# Fitting an antibody to the helices of an exonuclease subunit

A glutamine sits amid the leucines and valines of a helical surface on the Leuconostoc exodeoxyribonuclease 7 small subunit, offering hydrogen bonds in a greasy neighbourhood. That protein is our target, and the binder is an antibody Fv.

Target sequence: MSETKTFEDKLQQLEGIVSELEKGDRPLETALADFQTGVGLVKELQGTLKHAEETLAKVMSDDDKLTDLELTND

Starting antibody: VH: EVQLVQSGAEVKKPGESLKISCKGSGYMFTLYPIGWVRQMPGKGLEWMGYILSVLGDIRYSEKFKVQVTISADKSISTAYLQWSSLKASDTAMYYCARGTYGSGFLPTFDVWGQGTLVTVSS VL: DIVMTQTPLSLSVTPGQPASISCRSSQSLEDSDGYNYLHWYLQKPGQSPQLLIYEVSNRFSGVPDRFSGSGSGTDFTLKISRVEAEDVGVYYCMQTIQLPLTFGQGTKVEIK

Predicted structure:
Amino acid sequence: MSETKTFEDKLQQLEGIVSELEKGDRPLETALADFQTGVGLVKELQGTLKHAEETLAKVMSDDDKLTDLELTND
Amino acid sequence: EVQLVQSGAEVKKPGESLKISCKGSGYMFTLYPIGWVRQMPGKGLEWMGYILSVLGDIRYSEKFKVQVTISADKSISTAYLQWSSLKASDTAMYYCARGTYGSGFLPTFDVWGQGTLVTVSS
Amino acid sequence: DIVMTQTPLSLSVTPGQPASISCRSSQSLEDSDGYNYLHWYLQKPGQSPQLLIYEVSNRFSGVPDRFSGSGSGTDFTLKISRVEAEDVGVYYCMQTIQLPLTFGQGTKVEIK
């Protein structure tokens, strides 16, 4: 499964919610629900970014290990 | 690398206006709340409010709601704390901090700016 | 507003000895999801606060395992198994179950 596709879909959904909130003529209950959904999307997007940062750090560490092995396997 | 860099120390007189800044770098600024925390000399920490700029969501502690304005400029990844008329009692250290959501819907603060000392005296 | 009460307010500890800080809230910090929204911060002398522990017992990145947190509901504890010189500062609990976000009054930890 591609987390990149999921990230872009959620970002687009968030942008859609922002657009609707900026119109400003929604019933109070609908506006409150949209804010809650928006915060939920922000939480998911933050989690995806944190996972991407952790994955990048692991790849960079593994690259350092491979470089060390190549130097010693001469 | 995530960093929050605040504007420098201020020495002001009562009645003057002031706008201090907090610039975020190394992350997607708009997706993380920026909170403001006051520490009066020799005292503890007080949460003043936060802004989640992607949603335009600004929340204030009622204590500070009429005393300060929280805002952000998304284009330069910067949050602001602003007074229209400073009082001597505003003398304090002011921190900005980046919010993250864990299991809940209100943020904890994982990265802090270095603080801006505001001194208001005659 | 949820009032957060820390005890003791000041703690003088011999290096290498344990320390324990209590945080009590005026309302439960447990939500319907079963999580408790209580966090701990350390402010070392002359520095910005730093996150130590989030959601009761989770150590933030880079925090040594001599720090541990426990508790639920209204009663929470931060423990330092062996206090080191670098642990000196003021410890704050904070709740994020409801607005306004509130801190405890702080516990100053010193080496004697």

All structures and binding effects here are computed, not measured. HC and LC mark the antibody's heavy and light chains, each numbered sequentially rather than by an antibody scheme. Residues with no chain label belong to the target.

At the start, that glutamine, Gln46, hydrogen bonds to the backbones of HC Leu31 and HC Tyr101. The first HC loop also covers Phe7, Leu45 and Leu49, the second lies over Leu14, Phe35, Val39 and Val42, and the third gathers around Lys43. Each round makes swaps in the current lead, the best design so far.

## 1. HC 101 and LC 60

Is swapping HC tyrosine 101 to phenylalanine and LC phenylalanine 60 to glutamate bad news for binding? Neither good nor bad, by prediction, so the start remains the lead.

Without its hydroxyl, the HC ring keeps Val42, Lys43 and the backbone bond to Gln46, but no longer rests against Val39 or Gln46. Neither residue at LC 60 holds a lasting contact.

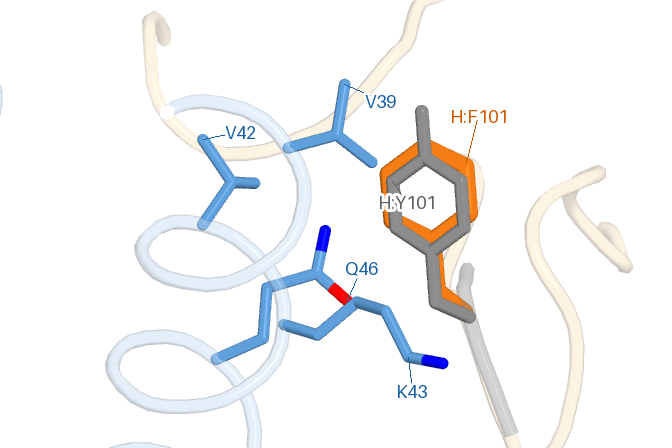
HC tyrosine 101 to phenylalanine, with the old side chain gray, the new one orange, and target Val39, Val42, Lys43 and Gln46 blue. The close-ups each come from a single predicted structure, whose polar contacts are dashed; the text counts only contacts that most of the models share.

## 2. HC 100 and LC 60

Does swapping HC threonine 100 to valine and LC phenylalanine 60 to glutamate disrupt association? No, predicted association improves, and this becomes the current lead.

HC Val100 only grazes Gln46, as the threonine does, and LC Glu60 has no stable partner here. The contacts don't explain the gain.

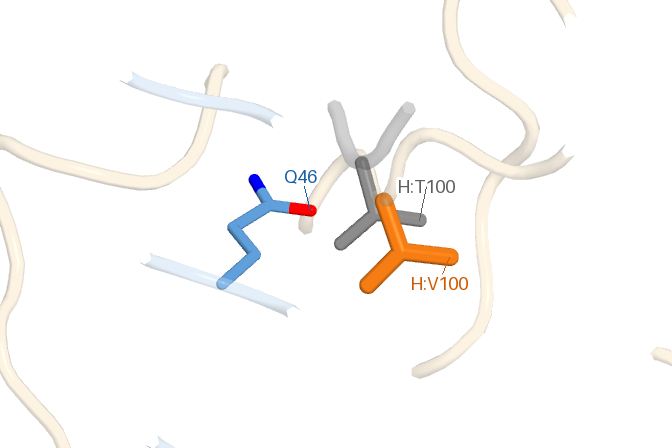
HC threonine 100 to valine, beside target Gln46.

## 3. HC 54 and 101

What does swapping HC valine 54 to phenylalanine and HC tyrosine 101 to leucine do to affinity? It reduces predicted affinity, so both swaps are dropped.

HC Phe54 reaches beyond Leu14 to Leu11, Glu15 and Val18. HC Leu101 keeps Lys43 and its backbone bond but gives up packing against Val39, Val42 and Gln46. Either losing one ring or accommodating the other could be the cost.

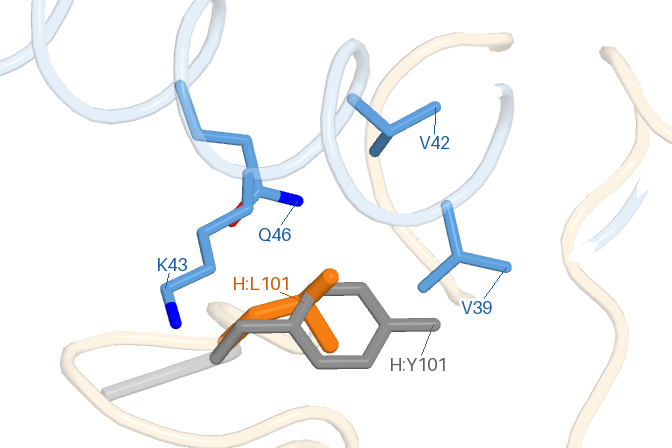
HC tyrosine 101 to leucine, with target Val39, Val42, Lys43 and Gln46.

## 4. HC 57 and 105

Does swapping HC aspartate 57 to isoleucine and HC phenylalanine 105 to arginine weaken or strengthen binding? It strengthens modelled binding, and both swaps carry forward.

HC Ile57 replaces a charge against Phe35 with hydrocarbon, plausibly a better match for an aromatic ring. That may outweigh the losses: HC 105 lets go of Val39, its partner in the previous lead, and HC Tyr101 loses some packing.

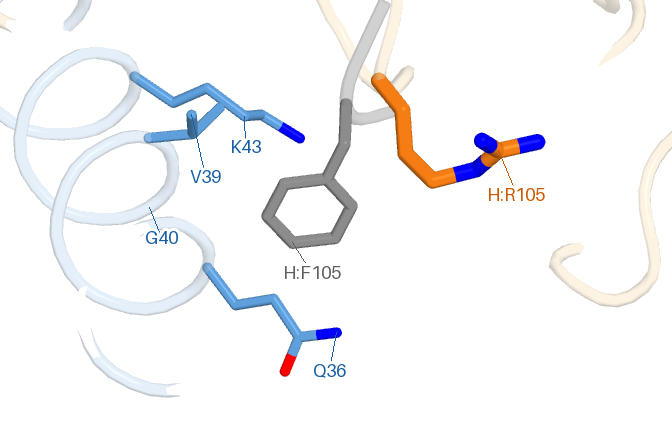
HC phenylalanine 105 to arginine, near target Gln36, Val39, Gly40 and Lys43.

## 5. HC 28 and 99

What should we expect from swapping HC methionine 28 to tyrosine and HC glycine 99 to glutamine? Predicted binding is badly impaired, and the lead stands.

In the lead, flexible HC Met28 lies against Phe7, Leu49 and Asp74, while HC Gly99 skims Gln46. The variant cannot be placed reliably, so crowding by the larger side chains is only a guess.

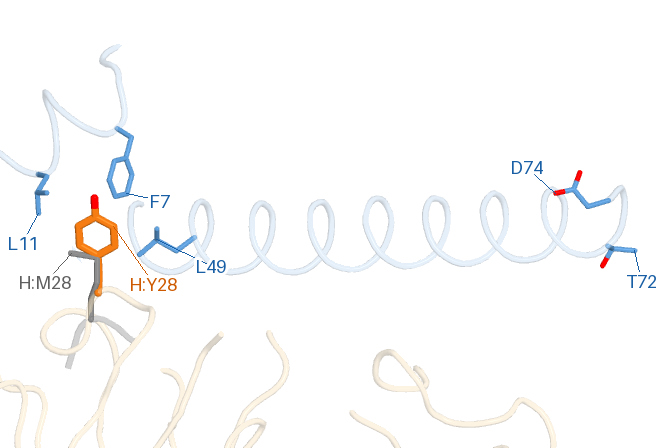
HC methionine 28 to tyrosine, with target Phe7, Leu11, Leu49 and Asp74.

## 6. HC 54 and 55

Would swapping HC valine 54 to isoleucine and HC leucine 55 to phenylalanine count as affinity maturation? No, computed affinity erodes, and neither is kept.

Both new side chains reach Val18, and the ring adds Leu21, Phe35 and Val42. New polar links form elsewhere, but HC Met28 loses Phe7, HC Leu31 loses Leu45 and HC Tyr101 loses Val42. Extra bulk in one loop may shift the others.

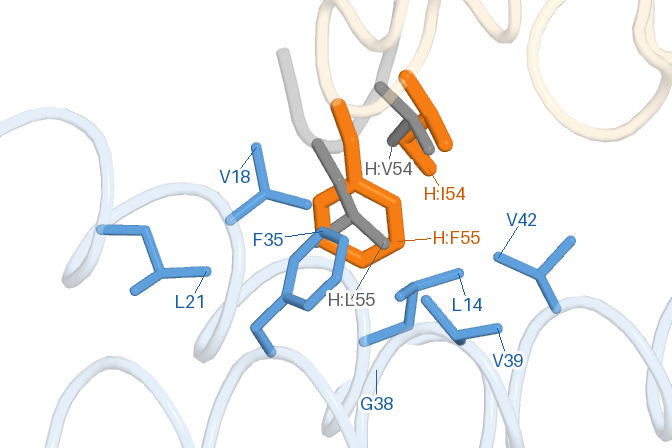
HC valine 54 to isoleucine and HC leucine 55 to phenylalanine, among target Leu14, Val18, Leu21, Phe35 and Val42.

## 7. HC 31 and 32

Is swapping HC leucine 31 to isoleucine and HC tyrosine 32 to arginine bad news? Yes, very bad news for predicted binding, and the lead is unchanged.

The original pair covers Leu45, Gln46 and Leu49, with a backbone bond to Gln46. No trustworthy complex emerges for the variant. Branching near that backbone, or a charge beside Leu49, might spoil the fit.

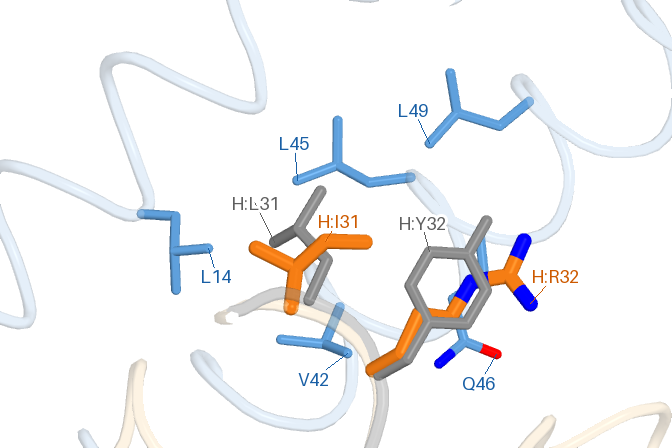
HC leucine 31 to isoleucine and HC tyrosine 32 to arginine, overlaid on the lead's pose near target Leu45, Gln46 and Leu49.

## 8. HC 100 and 103

Does swapping HC valine 100 to glutamine and HC serine 103 to asparagine disrupt association? No, modelled association is about the same, so the lead stays.

HC Gln100 merely brushes Gln46 and Lys50. HC Asn103 preserves the bond to Lys43, which uses the backbone and so need not depend on serine. HC Met28 slips off Leu49 without an evident net cost.

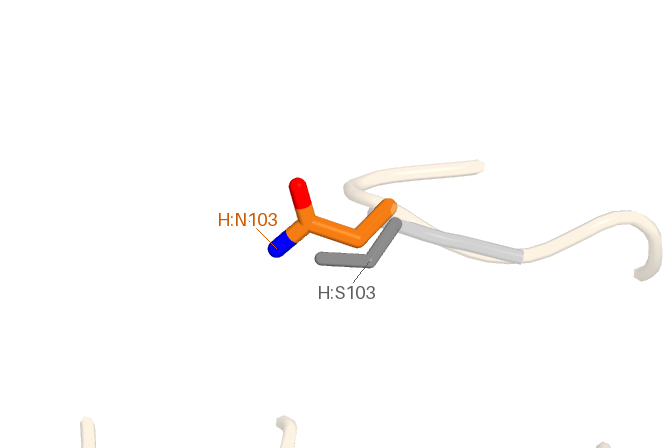
HC serine 103 to asparagine, with no target residue near enough to draw.

## 9. HC 54 and 104

What happens to affinity on swapping HC valine 54 to tyrosine and HC glycine 104 to tryptophan? Predicted affinity falls sharply, and both are discarded.

The lead has HC Val54 against Leu14 and the HC Gly104 backbone bonded to Lys43. Large rings may not fit these spots, though the variant's placement is too uncertain to tell.

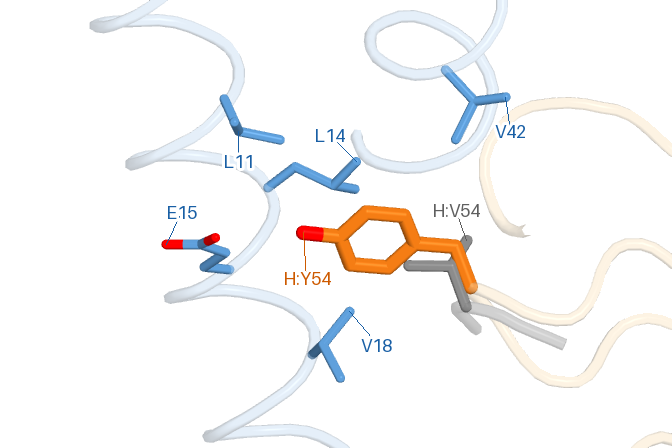
HC valine 54 to tyrosine, with target Leu11, Leu14, Glu15 and Val18.

## 10. HC 52 and 103

Is binding weaker or stronger after swapping HC leucine 52 to glycine and HC serine 103 to lysine? Much weaker, by prediction, so the lead holds.

Glycine removes the side chain that covers Val42, and lysine adds a positive charge where the backbone meets Lys43. Either could hurt, but there is no dependable model of the complex to consult.

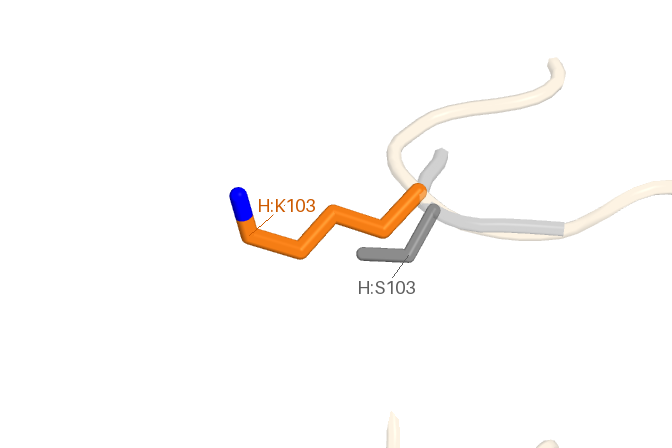
HC serine 103 to lysine, overlaid on the lead's pose, with no target residue within drawing range.

## 11. HC 101 and 105

Would swapping HC tyrosine 101 to phenylalanine and HC arginine 105 to aspartate mature affinity? Yes, computed affinity rises, making this the current lead.

Where the arginine has no regular partner, HC Asp105 forms a salt bridge with Lys43. HC Asp110 now pairs with Lys50, and HC Arg98 with Glu53, although it also nears the like charge of Lys50. HC Phe101 loses Val42, and HC Ser103 its bond to Lys43. Charge pairing is the likelier source of the gain, though neither swap is tested alone.

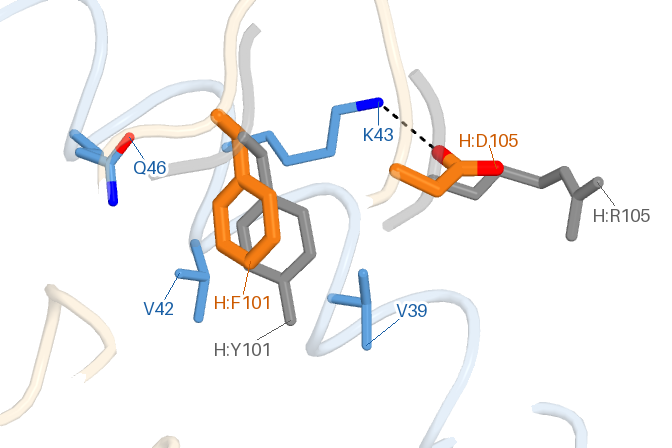
HC tyrosine 101 to phenylalanine and HC arginine 105 to aspartate, with target Val39, Val42, Lys43 and Gln46.

## 12. HC 54 and LC 60

Is it bad news to swap HC valine 54 to isoleucine and LC glutamate 60 to alanine? Yes, predicted binding suffers, and neither swap stays.

In the current lead, LC Glu60 has a salt bridge to Lys50, which alanine cannot make. HC Ile54 simply keeps Leu14, so the lost bridge is the more visible explanation.

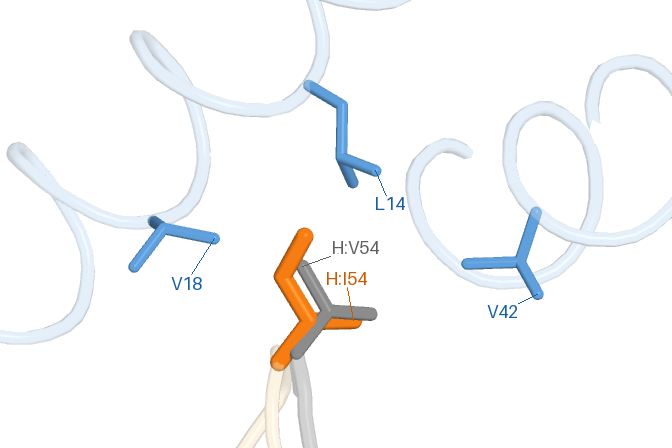
HC valine 54 to isoleucine, near target Leu14, Val18 and Val42.

## 13. HC 28 and 110

Is association disrupted by swapping HC methionine 28 to tryptophan and HC aspartate 110 to tryptophan? Yes, severely in the prediction, so the lead remains.

HC Trp28 adds Leu11 to Phe7 and Leu49, but HC Trp110 abandons Lys50. The salt bridges from HC Arg98 and LC Glu60 vanish too, suggesting that added hydrophobic contact cannot replace this charged network.

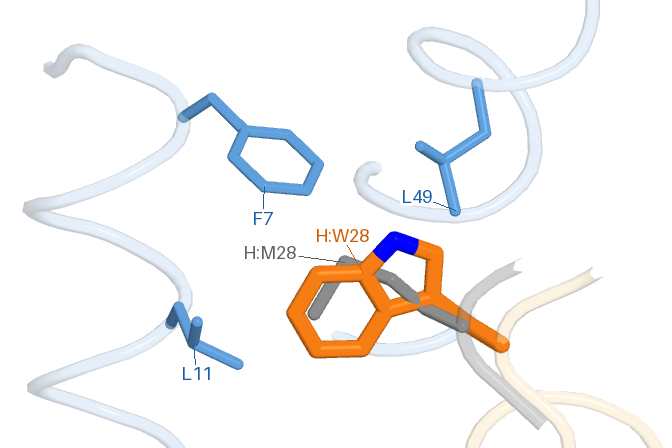
HC methionine 28 to tryptophan, with target Phe7, Leu11 and Leu49.

## 14. HC 28 and LC 60

How should swapping HC methionine 28 to isoleucine and LC glutamate 60 to phenylalanine compare with the lead? Binding is expected to be impaired, and both are set aside.

The shorter HC Ile28 holds Leu49 but misses Phe7. Restoring LC Phe60 removes its bridge to Lys50, and those from HC Arg98 and HC Asp110 also go. Both kinds of loss may contribute.

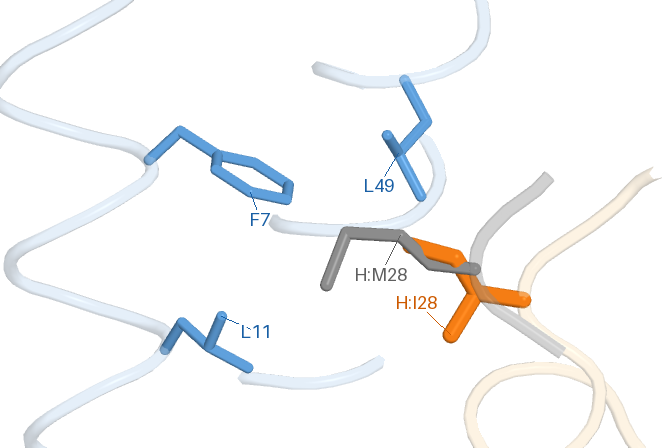
HC methionine 28 to isoleucine, with target Phe7, Leu11 and Leu49.

## 15. HC 32 and 98

What does swapping HC tyrosine 32 to phenylalanine and HC arginine 98 to tyrosine do to affinity? It greatly reduces computed affinity, leaving the lead in place.

The swaps strip a hydroxyl from the ring lying on Gln46 and Leu49 and remove the charge paired with Glu53. The variant settles into no convincing arrangement, so the cause stays open.

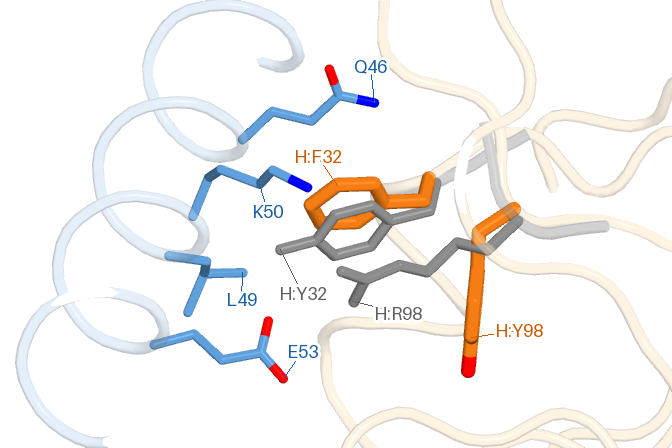
HC tyrosine 32 to phenylalanine and HC arginine 98 to tyrosine, with target Gln46, Leu49, Lys50 and Glu53.

## 16. HC 100 and 101

Does swapping HC valine 100 to threonine and HC phenylalanine 101 to asparagine weaken or strengthen binding? It weakens modelled binding, and neither is adopted.

HC Val100 now sits against Gln46, which threonine only skims. HC Asn101 retains the backbone bond but no longer lies against Lys43. These positions seem to contribute packing as well as hydrogen bonding.

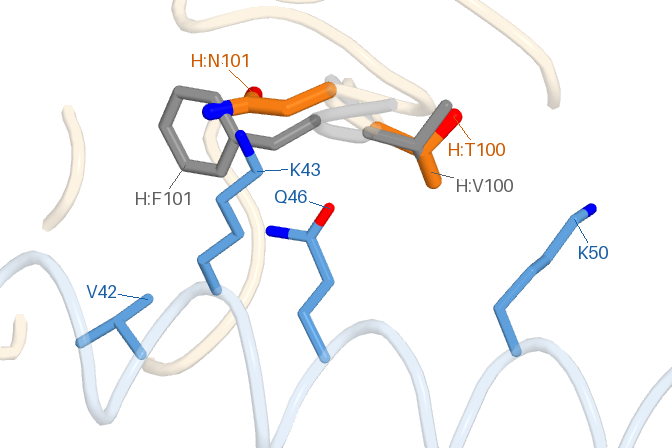
HC valine 100 to threonine and HC phenylalanine 101 to asparagine, with target Val42, Lys43, Gln46 and Lys50.

## 17. HC 27 and 110

What is the outlook for swapping HC tyrosine 27 to phenylalanine and HC aspartate 110 to glutamate? Predicted binding is poorer, so the lead is retained.

Either ring at HC 27 just grazes Glu53. HC Glu110 keeps the Lys50 bridge, adds packing there and remains near the like charge of Glu53. These contacts offer no clear reason for the drop.

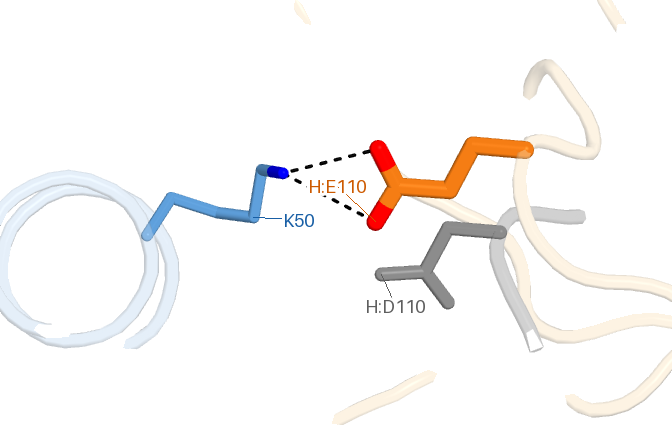
HC aspartate 110 to glutamate, beside target Lys50.

## 18. HC 55 and 103

Is swapping HC leucine 55 to valine and HC serine 103 to arginine an affinity-maturing change? No, predicted affinity erodes steeply, and both are dropped.

Leucine nestles against Leu14, Gly38 and Val39, whereas the shorter valine hardly reaches that patch. HC Arg103, like the serine, only brushes Lys43. Lost packing is a plausible cause, perhaps compounded by charge repulsion.

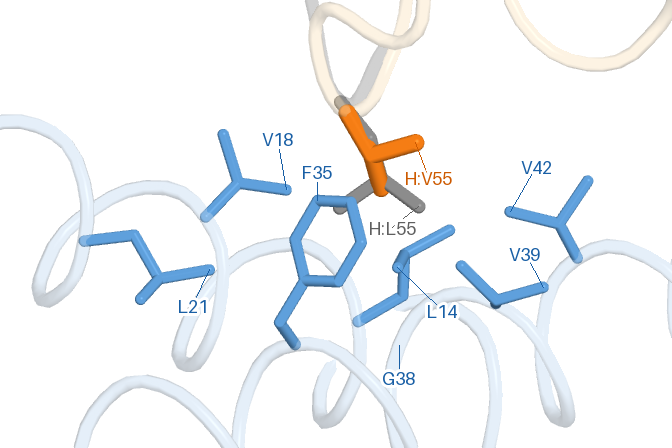
HC leucine 55 to valine, among target Leu14, Val18, Phe35, Gly38, Val39 and Val42.

## What this target wants

The best design overall comes from round 11 and is predicted to bind far better than the start, with moderate confidence in its modelled interface. It carries HC Ile57, HC Val100, HC Phe101, HC Asp105 and LC Glu60.

Final antibody: VH: EVQLVQSGAEVKKPGESLKISCKGSGYMFTLYPIGWVRQMPGKGLEWMGYILSVLGIIRYSEKFKVQVTISADKSISTAYLQWSSLKASDTAMYYCARGVFGSGDLPTFDVWGQGTLVTVSS VL: DIVMTQTPLSLSVTPGQPASISCRSSQSLEDSDGYNYLHWYLQKPGQSPQLLIYEVSNRESGVPDRFSGSGSGTDFTLKISRVEAEDVGVYYCMQTIQLPLTFGQGTKVEIK

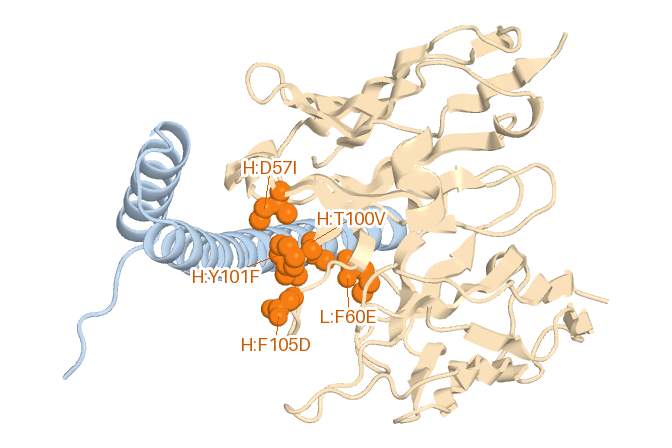
The final complex, with the target pale blue, the antibody pale orange and side chains that differ from the start as orange spheres.

The predictions favor medium-sized hydrophobic side chains over the greasy surface: HC Met28 on Phe7 and Leu49, HC Leu31 on Leu45, HC Leu52 on Val42, HC Val54 and HC Leu55 around Leu14, and HC Ile57 on Phe35. Around Gln46 and Lys43, they favor rings at HC 32 and HC 101, with backbone hydrogen bonds from HC 31, HC 101 and HC 104.

They also favor complementary charges: HC Asp105 for Lys43, HC Asp110 and LC Glu60 for Lys50, and HC Arg98 for Glu53.

Because the swaps come in pairs, individual blame is uncertain. Still, the predictions argue against enlarging HC 28 or HC 54, shortening HC 52 or HC 55, replacing HC Gly99 or HC Gly104 with bulky residues, and removing the salt bridges. A side chain that touches more of this target does not necessarily make a better design.